# Substitutions in a minibinder against a YhcG N-terminal domain protein

An arginine flanked by a second arginine and a phenylalanine marks the largely helical binding site on the YhcG N-terminal domain-containing protein of Melaminivora suipulveris. All structures and binding effects described here are computed rather than measured.

Target sequence: MATDVLGHRHPEAALLGELRELIAQARQHVAQTANSTLTLLYWRVGTRIQREVLQDGRADYGAQIVATVSRQLVREYGQGFGVRSLRRMIQFAEGFADEAVAATLARVRKSAPGGFGDA

Starting minibinder, 71 residues: MSKEERIRKRARDFLETPAFMDAILLFFELKKAGYEDKARELEEKFFGEEDGLTPEERLKKLKEFVRELLQ

Predicted structure:
Amino acid sequence: MATDVLGHRHPEAALLGELRELIAQARQHVAQTANSTLTLLYWRVGTRIQREVLQDGRADYGAQIVATVSRQLVREYGQGFGVRSLRRMIQFAEGFADEAVAATLARVRKSAPGGFGDA
Amino acid sequence: MSKEERIRKRARDFLETPAFMDAILLFFELKKAGYEDKARELEEKFFGEEDGLTPEERLKKLKEFVRELLQ
């Protein structure tokens, strides 16, 4: 109601500060969770494609399946599944074991802001 | 290919065409090679979604960090 040119307290400043902190902590937690979830997803995508390629045995099958799958996944889920990205996901699966990825991502989640993890 | 060569490859790939997967690969290569301090810095910049930065400012900071890896 009255704005206080006469030096009145501004109780809304403390409220806004607290609300800004809550919003920032929530946004940071969501972003960390999303990035960790996508990292694990992409490792699993790479693993599934790698298994498919190894099961077939044809020399050209790997390139063919990546292009085909990419075309469909880009249509449905966007450019994060382009051919370049799928090849990187396969390289990720080839270079890093499940346990190493899981352990690393568990540590990343532990570094999330404390605002929601314990409340 | 040596661990340093793999790290440089991923860093150059990221600087040429910044992509989520190249940052992931760089992070895991740093971890695998034992460069824990550098991996932690990348983790904070990539996974942490730091403090009110626009996507453009975040990308700029990521590029600066990655360029330092190539020095």

That arginine is the target's Arg88, lying between Arg84 and Phe92. The binder meets the site mainly through its second helix. Each design is compared with the parent sequence, the best one up to that point.

## L25K

The model predicts greatly impaired binding for L25K. The binder's Leu25, in helix 2, rests against the target's Arg88 and Phe92, whereas the lysine variant finds no reliable pose. A positive charge is probably unwelcome so near the arginine.

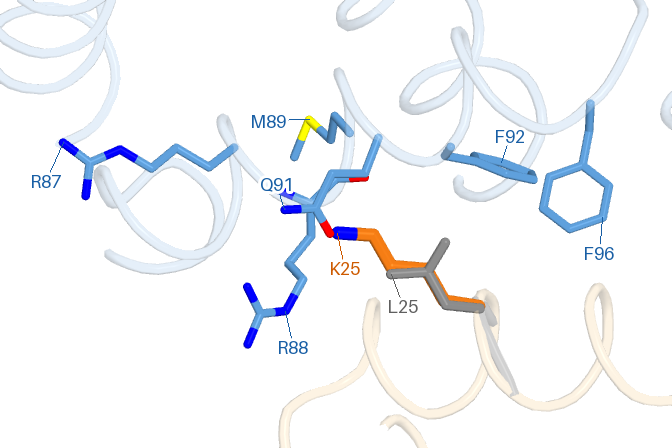
L25K laid onto the parent's pose near target Arg88 and Phe92, with the old side chain gray, the new one orange and target residues blue. Only one of the repeated predictions is pictured each time, with dashes for its possible hydrogen bonds; the discussion ignores those that don't recur across predictions.

## F20K and K32R

If the binder is given F20K and K32R, it is predicted to bind better. In helix 2, Phe20 covers the target's Asn35, Leu38 and Tyr42, while Lys20 keeps only Tyr42. Arg32 preserves the contact with target Phe96 and adds a hydrogen bond to the backbone of Gly95. That bond may help, but the two effects cannot be separated. Both substitutions enter the parent sequence.

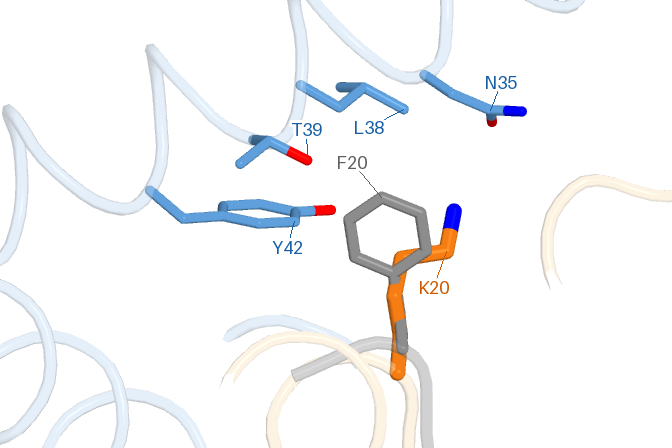
F20K beside target Asn35, Leu38 and Tyr42.

## F47Y

With F47Y present, the binder's predicted hold stays about the same. Phe47, in helix 3, touches the target's Asn35. Tyrosine hydrogen-bonds to it and also meets Ala31, Ala34 and Leu38, but the binder's Arg10 loses its bond to target Gln91. Gains and losses may cancel, and Phe47 stays.

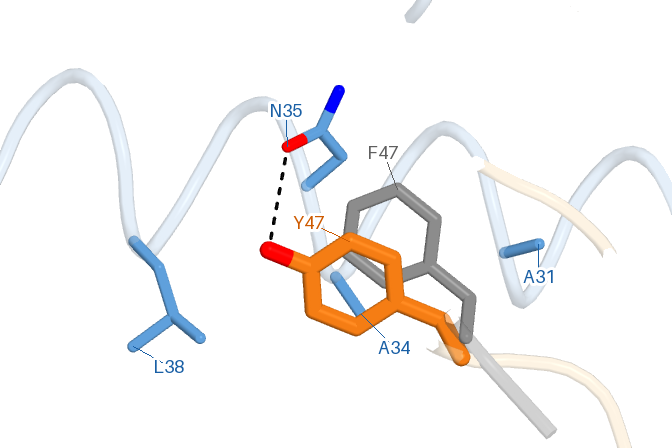
F47Y near target Ala31, Ala34, Asn35 and Leu38, with the old binder laid onto the new pose.

## K20M and R32E

Against the parent sequence, K20M with R32E is predicted to be weaker. Met20 adds the target's Leu38 to the existing Tyr42 contact. Glu32 still touches target Phe96 but cannot donate arginine's hydrogen bond to Gly95. That loss is a plausible cause, although neither substitution is tested alone, and both are dropped.

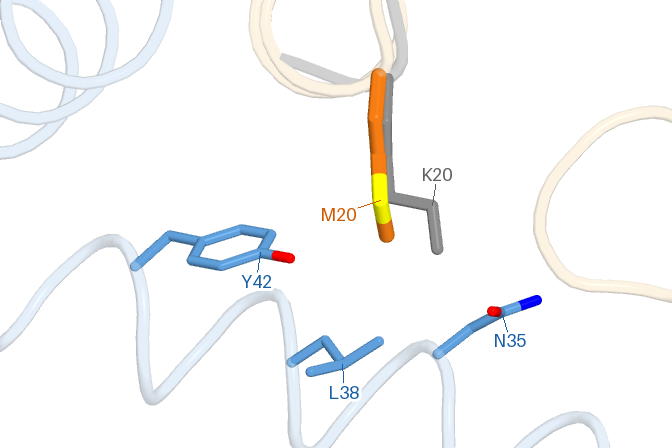
K20M beside target Leu38 and Tyr42.

## I24Y and E49L

The model output for I24Y with E49L is severely impaired binding. The binder's Ile24 sits among target Thr39, Tyr42 and Phe92, while Glu49, in a loop, only grazes target Gln28. The variant has no dependable pose and is discarded. Crowding by the bulky tyrosine seems the likelier cause, though the loop change may contribute.

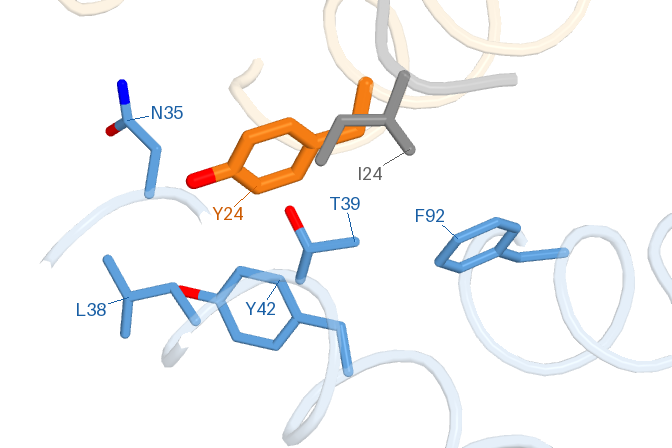
I24Y among target Thr39, Tyr42 and Phe92.

## D22Q

Given D22Q, the binder is expected to bind far worse. Asp22, in helix 2, forms salt bridges with the target's Arg84 and Arg88. Neutral glutamine merely leans on Arg88, and the binder's Asp13 and Thr17 also lose contacts with Arg84. The negative charge appears to anchor this region, and it is retained.

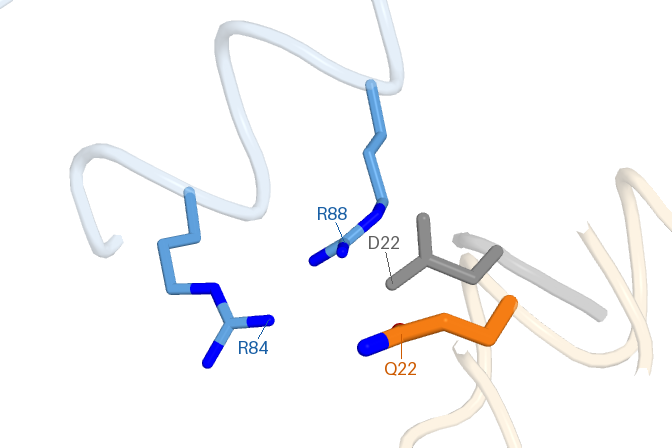
D22Q facing target Arg84 and Arg88.

## M21D and K31Y

When M21D and K31Y are present, the binder's hold is expected to loosen drastically. Met21 fills a pocket formed by the target's Tyr42, Ser85, Arg88, Met89 and Phe92. Lys31, farther along helix 2, touches target Thr104 near the like-charged Arg107. No credible pose remains, and neither substitution is kept. Burying aspartate in a largely nonpolar pocket is probably costly, but the pairing leaves the cause open.

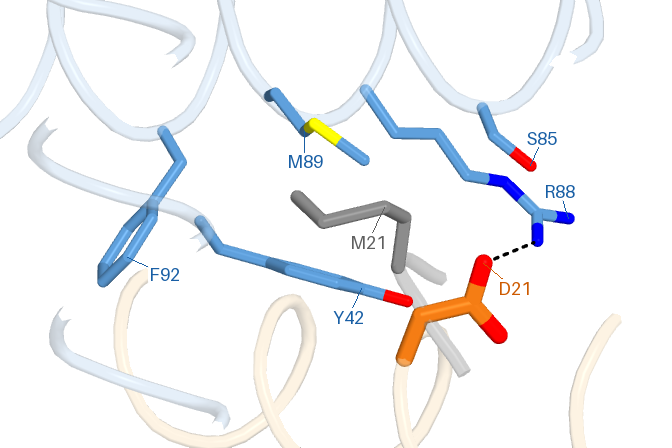
M21D in the pocket of target Tyr42, Ser85, Arg88, Met89 and Phe92.

## M21Q

Relative to the parent sequence, M21Q is computed to be far weaker. Glutamine is close to methionine in size and carries no charge, yet this design also lacks a reliable pose. Polarity alone therefore seems enough to disrupt the pocket, which probably offers the amide too little to replace its lost water. Met21 stays.

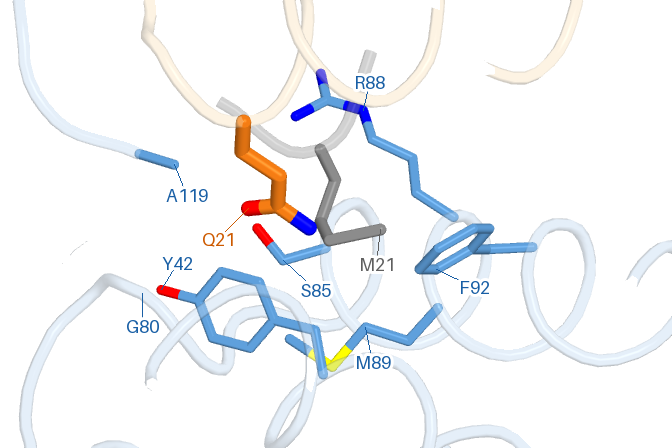
M21Q near target Tyr42, Met89 and Phe92.

## L25A

For L25A, the model returns essentially unaltered binding. Alanine gives up leucine's contacts with target Arg88 and Phe92, while the binder's Ile24 gains target Leu38 and its Glu43 gains Ala31 and Gln32. Leucine is kept but appears dispensable, suggesting that L25K suffers from what lysine brings rather than from lost packing.

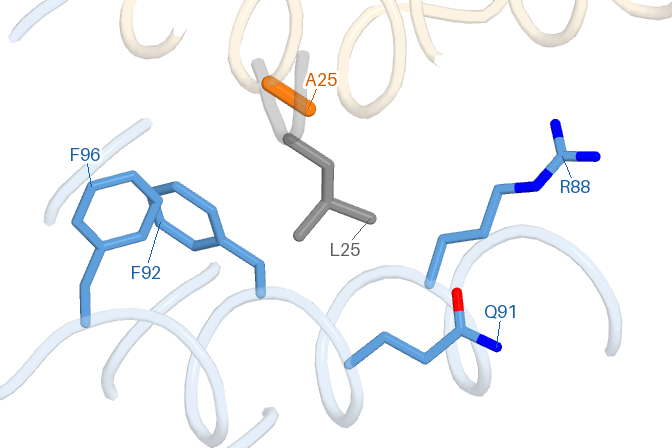
L25A beside target Arg88 and Phe92.

## M21I

If the binder carries M21I, it is predicted to bind far better. Isoleucine touches the same target residues as methionine: Tyr42, Ser85, Arg88, Met89 and Phe92. Nearby, the binder's Lys20 and Ile24 gain target Leu38, and its Lys31 no longer lies close to target Arg107. The pocket contacts alone do not explain so large a gain, but a stiffer, branched hydrocarbon may seat the helix better. M21I joins the parent sequence.

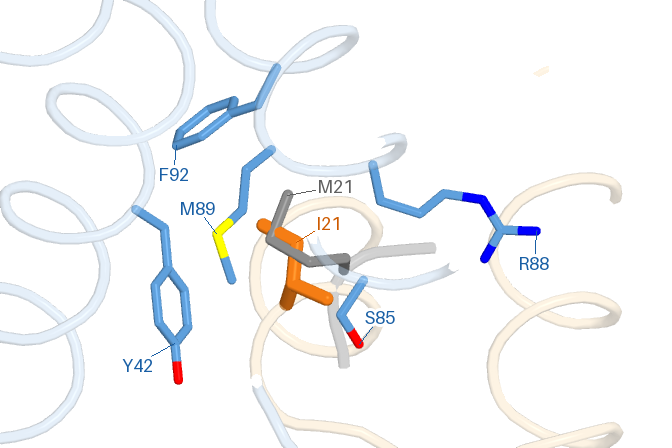
M21I within target Tyr42, Ser85, Arg88, Met89 and Phe92.

## D22S

With D22S in place, the predicted hold loosens. Serine forfeits the salt bridges to target Arg84 and Arg88 and only brushes the latter. Both a short and a long neutral side chain thus fall behind aspartate, which points to charge as the useful property. Asp22 remains.

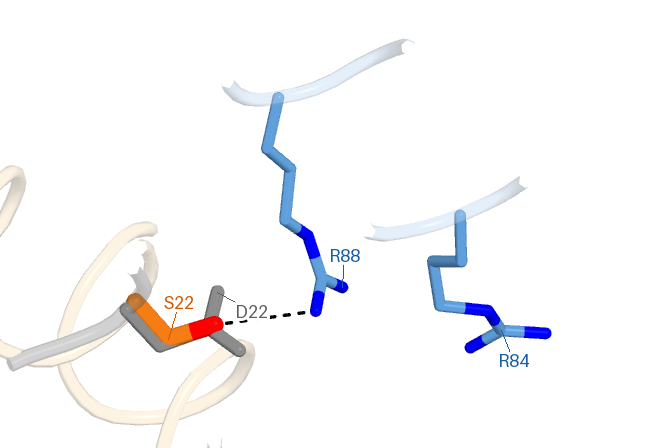
D22S facing target Arg84 and Arg88.

## F28Y

Compared with the parent sequence, F28Y is modelled as weaker. Phe28, in helix 2, nestles among the target's Thr39, Phe92, Phe96, Val101, Thr104 and Leu105. Tyrosine hydrogen-bonds to Thr104 and reaches Ala100, but loses Phe96 and Leu105. The hydroxyl seems to shift the ring at the expense of nonpolar packing, and phenylalanine is retained.

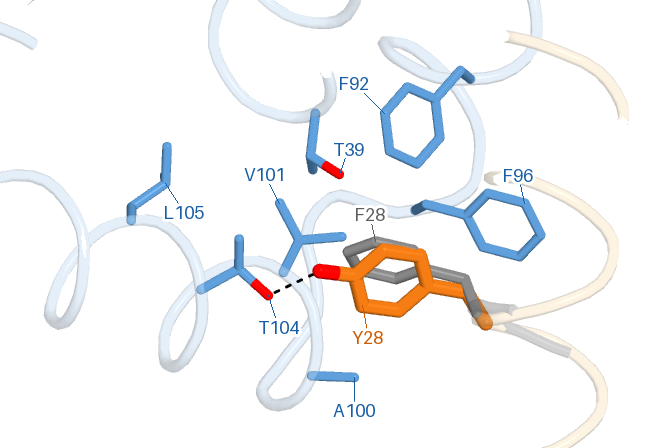
F28Y among target Phe92, Phe96, Thr104 and Leu105.

## F27Y

The model reports strongly impaired binding for F27Y. Phe27, in helix 2, lies against the target's Asn35, whereas tyrosine contacts Val108 instead. The binder's Lys20, Ile24 and Phe28 lose target Tyr42, Leu38 and Leu105, respectively. The reoriented ring may unsettle packing along the helix, and the substitution is not adopted.

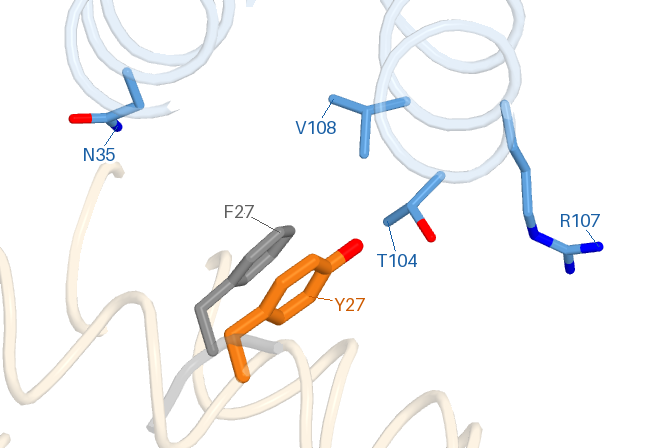
F27Y near target Asn35 and Val108.

## F47Y and G48H

If F47Y and G48H are introduced, the binder is expected to bind much worse. Tyr47 keeps phenylalanine's contacts with target Ala31, Ala34, Asn35 and Leu38 and adds a hydrogen bond to Asn35. The loop residue Gly48 scarcely reaches target Ala31, while His48 packs against and hydrogen-bonds to Arg27. These new contacts do not explain the decline. Since F47Y is neutral in an earlier parent, lost glycine flexibility is the likelier cause. Neither is carried forward.

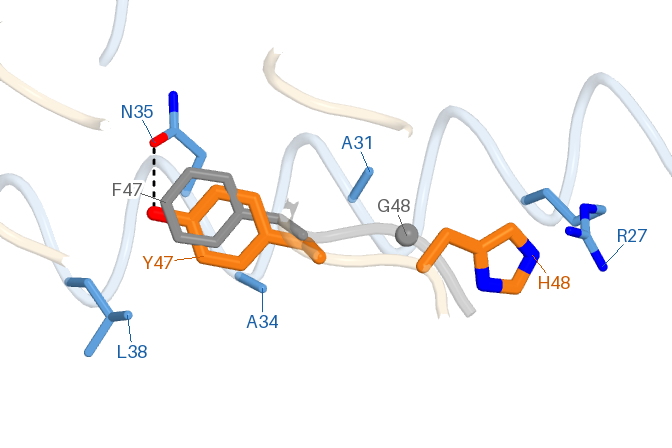
F47Y and G48H beside target Arg27, Ala31 and Asn35.

## T17A and F27Y

Provided T17A and F27Y are both present, the binder's hold is predicted to slacken greatly. Ala17, in the loop before helix 2, keeps threonine's backbone hydrogen bond to target Arg84. Tyr27 again leaves target Asn35, this time for Thr104, and the binder's Lys20 and Ile24 again lose target Tyr42 and Leu38. F27Y alone is enough for a decline of this size, and the pair is set aside.

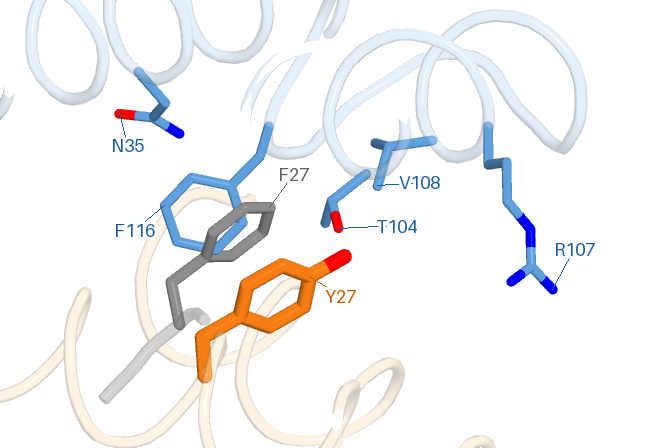
F27Y near target Asn35, Thr104 and Arg107.

## F27K and E50D

Set against the parent sequence, F27K with E50D is predicted to be much weaker. Lys27 still touches target Asn35. In the loop, Glu50 hardly meets target Arg27, whereas Asp50 makes a backbone hydrogen bond with it. The binder's Phe28, however, loses target Val101 and Leu105. Removing the adjacent ring may disturb that packing, but E50D cannot be excluded as a cause. Both are dropped.

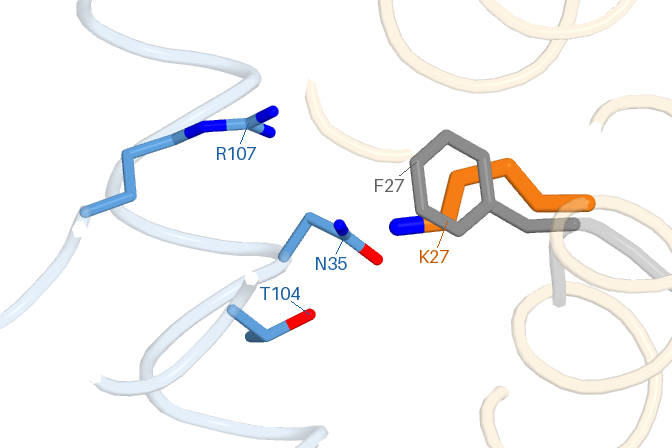
F27K near target Asn35, Thr104 and Arg107.

## F27A and R32F

The computed result for F27A with R32F is impaired binding. Ala27 all but loses contact with target Asn35, while Phe32 rests on target Phe96 as arginine does. The binder's Lys20 loses target Leu38 and Tyr42, and its Arg10 loses the bond to Gln91. The result fits a preference for phenylalanine at position 27, without isolating it. The parent sequence stands.

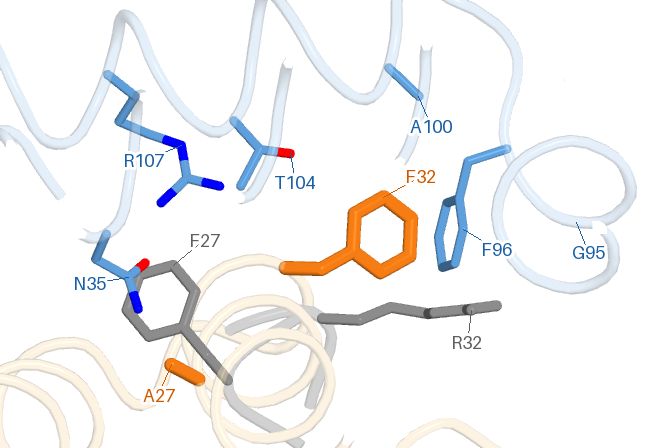
F27A and R32F near target Asn35 and Phe96.

## T17A

Given T17A alone, the binder is predicted to bind about as well as before. The hydrogen bond to target Arg84 involves the backbone and persists with alanine, so threonine's side chain appears to contribute little. With no clear gain, Thr17 is kept.

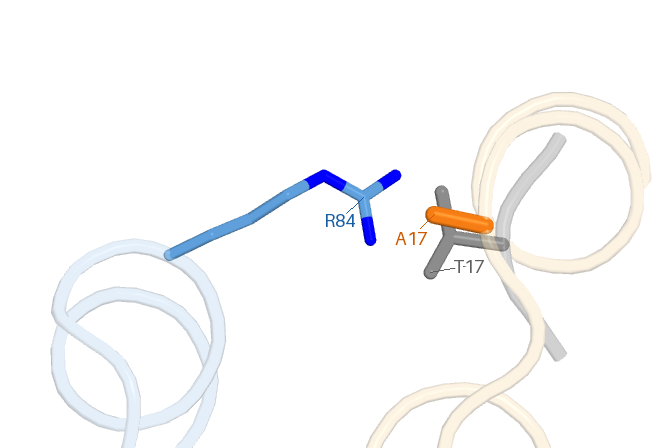
T17A beside target Arg84.

## The final sequence

The best design overall carries F20K, M21I and K32R. It is predicted to bind far better than the starting binder, with a confidently modelled interface.

Final sequence: MSKEERIRKRARDFLETPAKIDAILLFFELKRAGYEDKARELEEKFFGEEDGLTPEERLKKLKEFVRELLQ

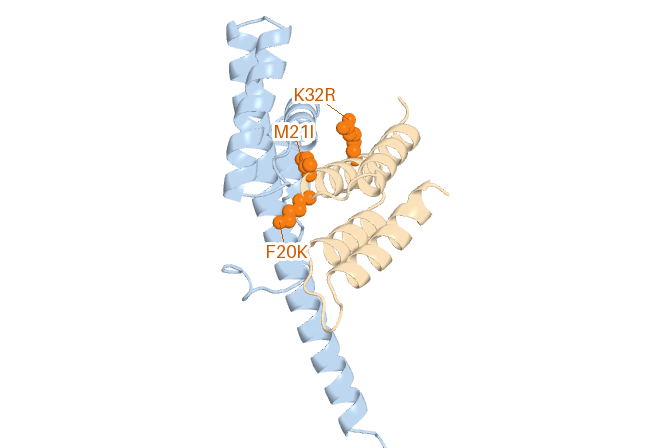
The final complex, with the target pale blue, the binder pale orange and the side chains that differ from the start as orange spheres.

## What the target asks of a binder

The predictions favor a helix that presents nonpolar side chains around the target's Phe92 and an acid to its Arg84 and Arg88. Binder position 21 prefers isoleucine to methionine and does not tolerate glutamine. Position 22 favors aspartate over the neutral residues tried. Positions 27 and 28 favor phenylalanine, since an added hydroxyl weakens predicted binding at either. Ile24, Lys20 and Arg32 belong to the favored set, although the evidence for them comes only from paired substitutions.

Binder positions 17 and 25 accept alanine, and position 47 accepts tyrosine in the one parent where it is tested alone. The predictions argue against polar groups at position 21, lysine at 25 beside the target's Arg88 and, less certainly, added bulk at 24 or histidine in place of Gly48. A new hydrogen bond is no guarantee of stronger predicted binding to this target, particularly when it costs nonpolar packing.